The target is single-stranded DNA-binding protein, possibly just one domain of it.

Target sequence: MEMIARVTIRGAKTWVGNMDGKQLDTGKIYTDVELRGEDSKGTCTQELKCESSAVVKAIIHNPFPFIAEVSMVETSNGKDKGGQKVVTSIKPLQRAEAEPKKA

Starting nanobody, numbered sequentially along the chain: QVQLVESGGGLVQAGGSLRLSCAASGSFSRIVEMGWYRQAPGKERELVAAINDGGNTEYADSVKGRFTISRDNAKNTVYLQMNSLKPEDTAVYYCNFGLEDEIGGGVLEIEYWGKGTPVTVSS

Modelled complex:
């Protein structure tokens, strides 16, 4: 099942290396989410795990922030949260301007 | 985990009717929008009909007056009643749900797509 979201990406990071003989390959993006609750308003930035560093490397050279369409899958074996969403691809849509946006 | 279950497709004669159903189950905060898209061979996927949280509907011009979208909020199900079917309506029909999912301290709207239900209208 395909999951797609349109997000403002505020940042990204990746790590590929060897630690104690183990290969590590990670990617993460930072996106705005809407605050919800009786006394809540606005957005905050949350971390989303990427499938690998390659997902981030494909978009790391964009000017940040930018708006993108992200494709995701959900693992059936997600810890602590009843499923974990993992970003599999990122398609930049339009350069986000460097001003605050309402979600 | 969210699941979408589509049903109601098949083969029908021109002028006939079909009713498509798509039910969402699993963990999500809220349904924001539900809809139907279709894709005929060699063509791009196009919107057929959508219904939002407030009950407002949108239809493609080619189906207005013939198709009706409706919902059952208690069952998290969207329906497409397709009347006066034409051979041009032949396509794979996909249900689409916009759901608000909790991510960290907030929510994100995520679009979920069904597997697709083939509809064939013979002349």
């Amino acid at each position: 099942m395909e999951m797609i979201a349109r997000v403002t990406i505020r940042g990204a990071k990746t790590w590929v290396g060897n630690m104690d003989g183990k290969q590590l390959d990670t990617g993460k993006i930072y996106t705005d989410v809407e605050l919800r609750g009786e006394d809540s308003k606005g957005t905050c930035t949350q971390e989303l795990k990427c499938e690998s560093s390659a997902v981030v490397k494909a978009i790391i050279h964009n000017p940040f922030p930018f708006i993108a369409e992200v494709s995701m899958v959900e693992t059936s074996n997600g810890k602590d949260k009843g499923g974990q969403k993992v970003v599999t691809s990122i398609k930049p849509l339009q350069r986000a301007e460097a001003e605050p946006k309402k979600a | 985990q969210v699941q979408l279950v589509e049903s109601g497709g098949g083969l029908v004669q021109a002028g006939g009717s079909l009713r498509l159903s798509c039910a969402a189950s699993g963990s999500f905060s809220r349904i924001v929008e539900m809809g139907w898209y279709r894709q005929a061979p060699g063509k791009e996927r196009e919107l057929v009909a959508a219904i939002n949280d407030g009950g407002n509907t949108e239809y493609a011009d080619s189906v207005k007056g013939r198709f009706t979208i409706s919902r059952d909020n208690a069952k998290n199900t969207v329906y497409l009643q397709m009347n006066s079917l034409k051979p041009e309506d032949t396509a794979v029909y996909y249900c689409n749900f916009g759901l608000e999912d909790e991510i960290g301290g907030g929510v994100l709207e995520i679009e979920y797509w069904g597997k697709g239900t083939p509809v064939t209208v013979s002349s």

All structures here, and all verdicts on binding, come from computation rather than experiment.

The first candidate, E111→Y in the binder's CDR3, ranks level with the starting design, which remains the baseline. E111 makes a backbone-to-backbone hydrogen bond with target I4, and tyrosine makes the same bond. That is plausible, since a main-chain bond does not directly involve the side chain. The aromatic ring adds no steady contact, and binder V2 loses its packing against target M1.

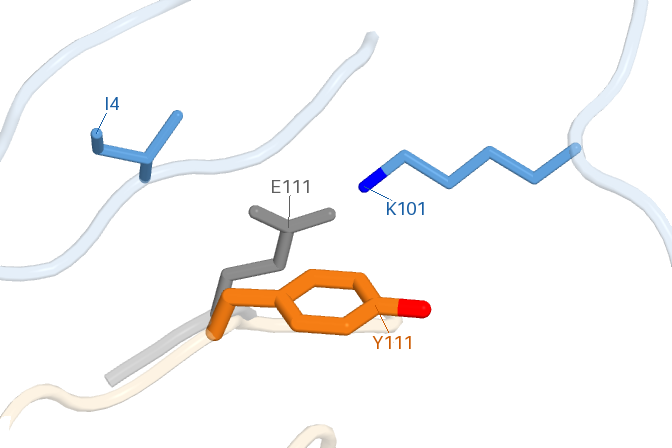
E111→Y with target I4 and K101, showing the old side chain in gray, the new one in orange and target residues in blue. Only one of the repeated predictions is pictured each time, with dashes for its possible hydrogen bonds; the text follows the consensus of the predictions, so the two can differ.

V107→N, also in CDR3, is predicted to diminish binding sharply and is dropped. The valine hydrogen-bonds through its backbone to the backbone of target E34 and packs against target R36. With asparagine, the nanobody has no reliable modelled placement. Valine's branched side chain favors an extended backbone and suits the nonpolar stretch of an arginine, so a polar amide may undermine both roles.

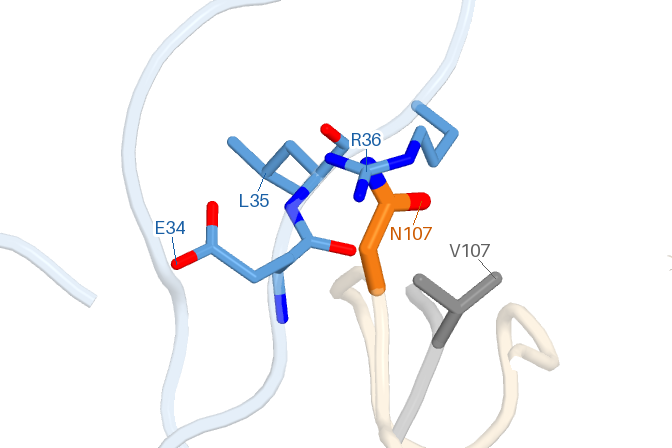
V107→N overlaid on the baseline pose, with target E34, L35 and R36.

Next door, L108→G ranks far lower than the baseline. The leucine rests on A5 and V7, two nonpolar residues on a target strand, whereas the glycine variant cannot be docked with confidence. Removing the side chain probably leaves that patch uncovered and makes the loop floppier too.

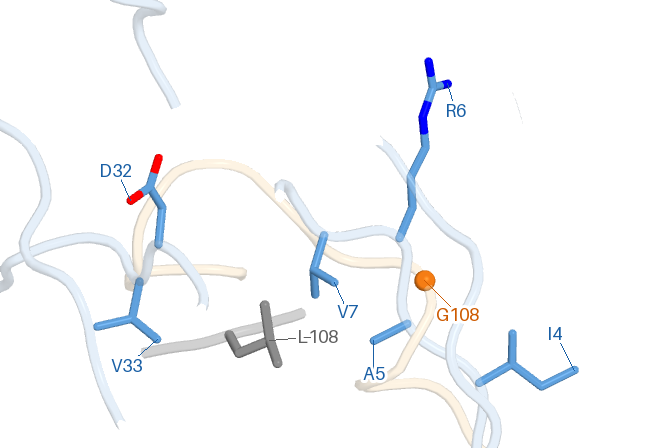
L108→G overlaid on the baseline pose, with target residues including A5, V7 and V33.

The candidate G106→S is computed to be strongly unfavorable. Binder G106 only brushes target V33, E34 and L35, yet adding a small side chain leaves the binding mode uncertain. Those light contacts do not explain so large an effect. Glycine may allow a backbone shape, or a close approach to the target, that serine cannot manage.

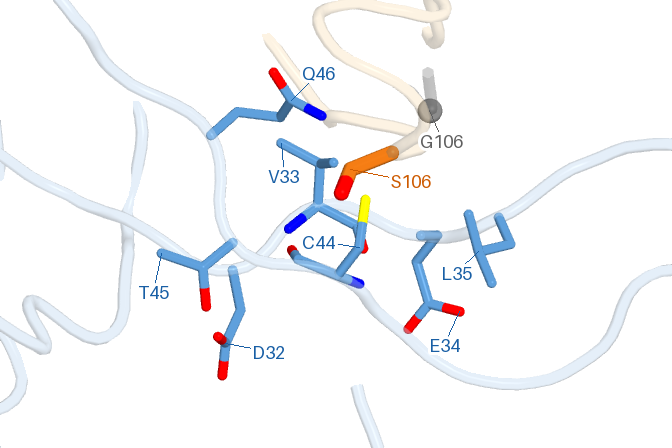
G106→S overlaid on the baseline pose, with target residues including V33, E34 and L35.

With D101→F, the nanobody is predicted to bind worse. This CDR3 aspartate packs against target K85 and forms a salt bridge with it, while the phenylalanine variant yields no trustworthy pose. A large, wholly nonpolar ring may be a poor neighbor for the lysine's charged tip, though this result cannot separate size from polarity.

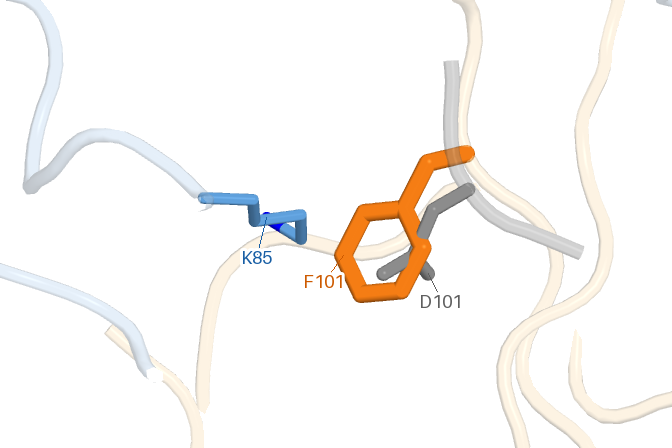
D101→F with target K85.

Reversing the charge with D101→K ranks much lower, so the aspartate stays for now. In place of the packing and salt bridge with target K85, there is no dependable arrangement of the two chains. Repulsion between the two lysines is a likely contributor.

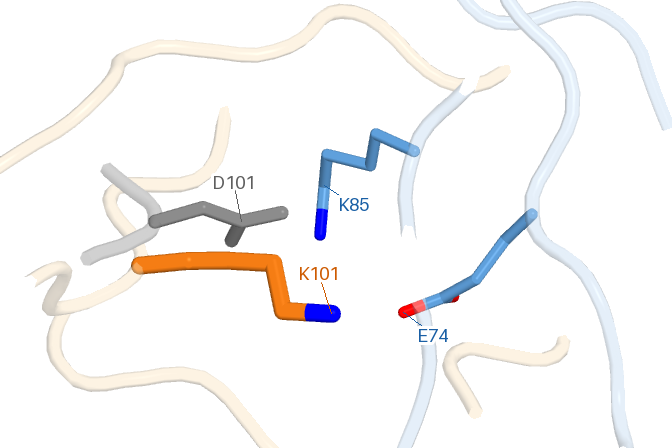
D101→K overlaid on the baseline pose, with target E74 and K85.

G105→K is predicted to boost binding and becomes the new baseline. The CDR3 glycine grazes target L35 and Q46, and lysine keeps those light contacts while also reaching target C44. No salt bridge or firm packing appears, so the contacts say little about the gain. Position 105 seems to have room for a long side chain, even though its neighbor at 106 does not accept serine.

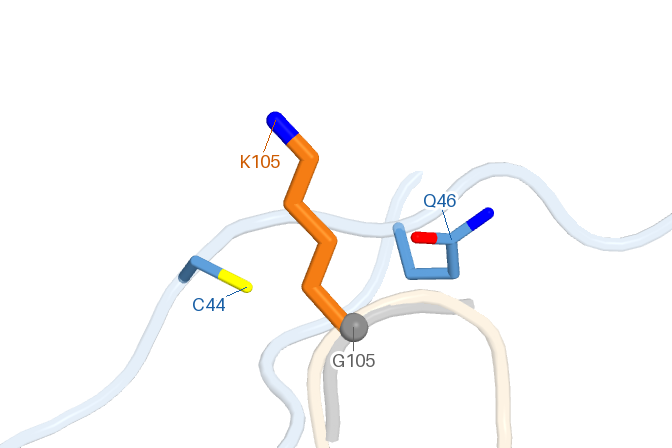
G105→K with target C44 and Q46.

On this K105 background, I110→L ranks lower and is not kept. The CDR3 isoleucine packs against target M3, M72 and K85, but leucine holds on to K85 alone. Two binder framework contacts also disappear: V2 against target M1, and the backbone hydrogen bond from W113 to target E2. The two side chains are isomers, which suggests that the methionine-lined site is sensitive to where the chain branches.

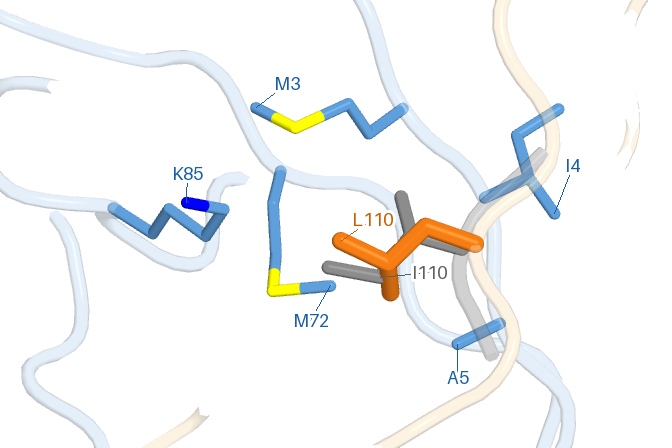
I110→L with target residues including M3, M72 and K85.

The change E111→S is computed to be favorable and joins K105 in the baseline. Serine makes the same backbone hydrogen bond to target I4 as glutamate, so the contacts offer no explanation. Losing the negative charge is unlikely to be the whole story, because tyrosine also removes it without any gain. A small polar side chain may simply sit more comfortably here.

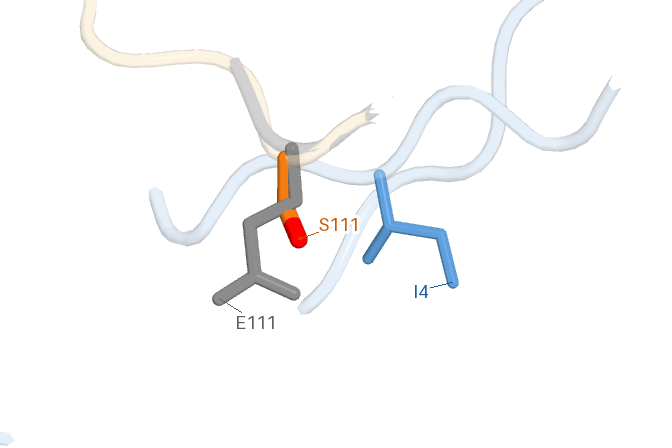
E111→S with target I4.

Tried again with S111 in place, I110→L is predicted to bind much worse. This time leucine keeps target M3 and K85 but again loses M72. Binder L108 picks up target V33, while binder V2 and L4 both lose target M1, and binder D101 stops packing against K85. Across both backgrounds, leucine seems to fit less well than isoleucine and to unsettle contacts beyond its own, so I110 stays.

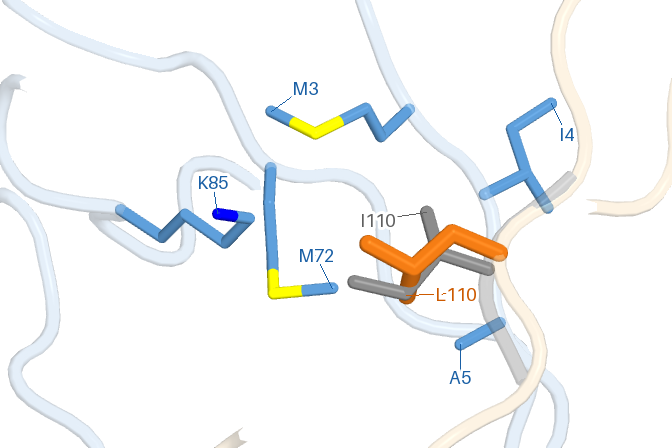
I110→L on the K105/S111 background, with target residues including M3, M72 and K85.

E100→Q ranks below the baseline. The CDR3 glutamate forms a salt bridge with R36, in a target loop, whereas glutamine has no lasting contact with the target. Binder D101 also loses its packing against target K85. Since the two side chains are nearly the same size, the negative charge is probably what counts. It may be especially useful because R30, in the binder's CDR1, brings another positive charge close to R36.

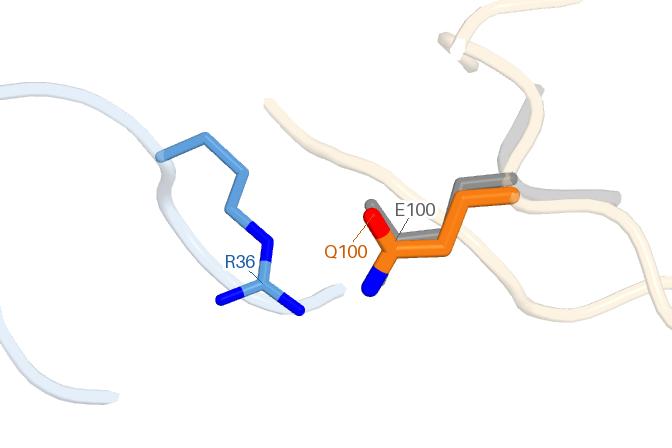
E100→Q with target R36.

A large loss of binding is predicted for L108→S. Leucine's packing on target A5 and V7 gives way to a complex that cannot be modelled reliably. Serine is less flexible than glycine and still fares badly, which points to the missing hydrophobic bulk as the problem the two share.

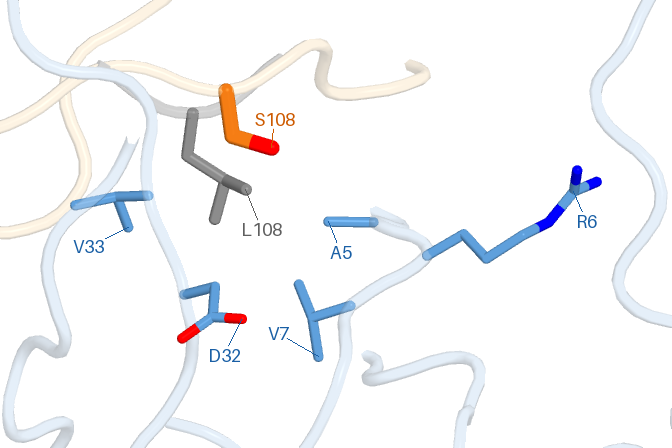
L108→S with target residues including A5, V7 and V33.

The candidate G106→I falls far down the ranking. In the current baseline the glycine lies lightly against target V33 and E34, and with isoleucine no convincing pose emerges. Neither a small polar side chain nor a larger nonpolar one is accepted, which supports the idea that this position needs glycine's compactness or backbone freedom.

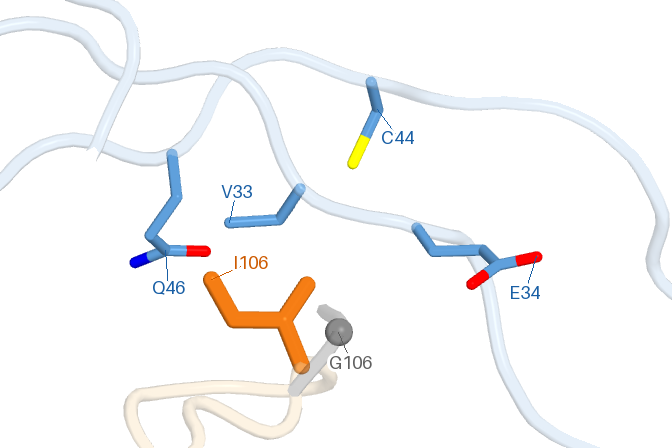
G106→I with target V33, E34, C44 and Q46.

I110→F is computed to be highly unfavorable as well. Isoleucine nestles among target M3, M72 and K85, but with phenylalanine the nanobody's position becomes uncertain. The rigid ring may be too large or too flat for the site. Together with the leucine results, this suggests that hydrophobicity alone is not enough at 110.

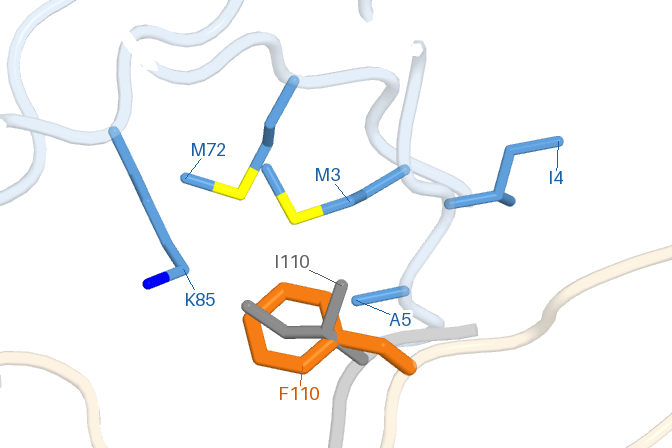
I110→F with target residues including M3, M72 and K85.

With I103→Q, predicted binding is much worse, and the baseline is unchanged. This CDR3 isoleucine packs on target V33, and in the starting design it also reaches target L48. The glutamine variant finds no well-defined placement. A polar amide is probably a poor cover for this greasy surface, where it would give up water without an obvious hydrogen-bonding partner.

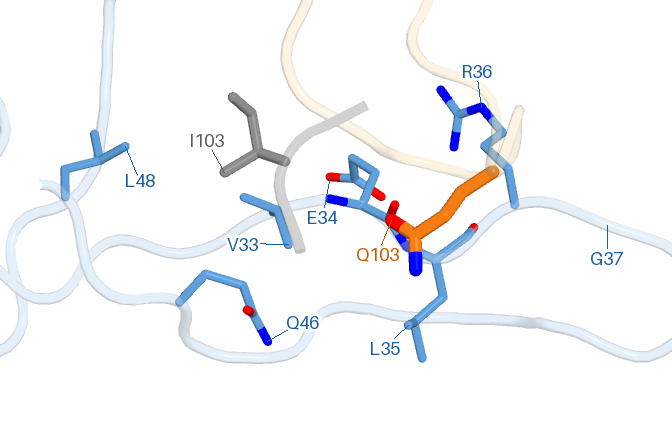
I103→Q overlaid on the baseline pose, with target residues including V33 and L48.

D101→H ranks higher than the baseline and is carried forward. Histidine keeps the packing against target K85 but not the salt bridge. Elsewhere, binder V2 loses target M1 and binder L108 loses target A5, so the contacts do not account for the improvement. A negative charge is apparently not required at 101. A mostly neutral, polar ring may suit the lysine better than phenylalanine or a second lysine does, although those two are tested on the starting background.

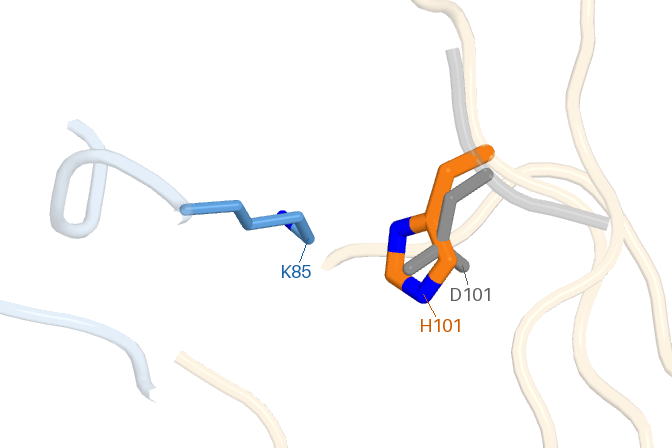
D101→H with target K85.

That makes D101→H/G105→K/E111→S the best design overall. It ranks far higher than the start, and its predicted interface is moderately confident.

Final sequence: QVQLVESGGGLVQAGGSLRLSCAASGSFSRIVEMGWYRQAPGKERELVAAINDGGNTEYADSVKGRFTISRDNAKNTVYLQMNSLKPEDTAVYYCNFGLEHEIGKGVLEISYWGKGTPVTVSS

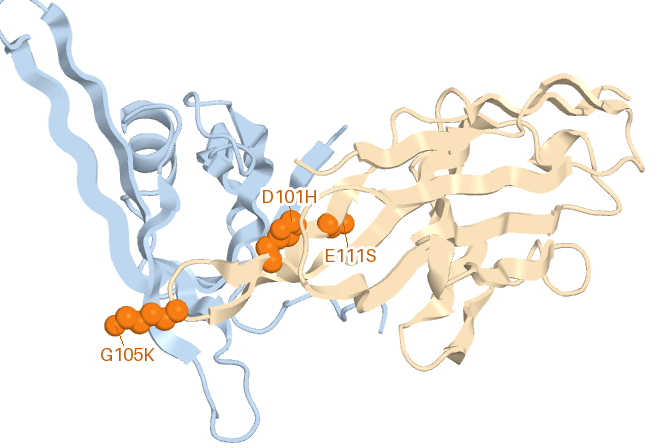
The whole final complex, with the target in pale blue, the binder in pale orange and the side chains that differ from the start as orange spheres.

For this target, the predictions favor a CDR3 that pairs its backbone with the target's strands and covers their nonpolar residues. The main-chain hydrogen bonds join binder V107 to target E34, binder S111 to target I4, and framework W113 to target E2. The side chains to keep are isoleucine at 110 against target M3, M72 and K85, leucine at 108 on target V7, isoleucine at 103 on target V33, and valine at 107 against target E34 and R36. Binder Y112 also covers target M1 and M3, though no candidate tests it.

Around that core, the predictions favor glycine at 106, a negative charge at 100 facing target R36, histidine at 101 beside target K85, lysine at 105 and a small serine at 111. They argue against polar replacements at 103, 107 or 108, stripping the side chain from 108, adding one at 106, and neutralizing 100. Phenylalanine and lysine are best avoided at 101, as is reshaping 110, where even leucine is predicted to diminish binding.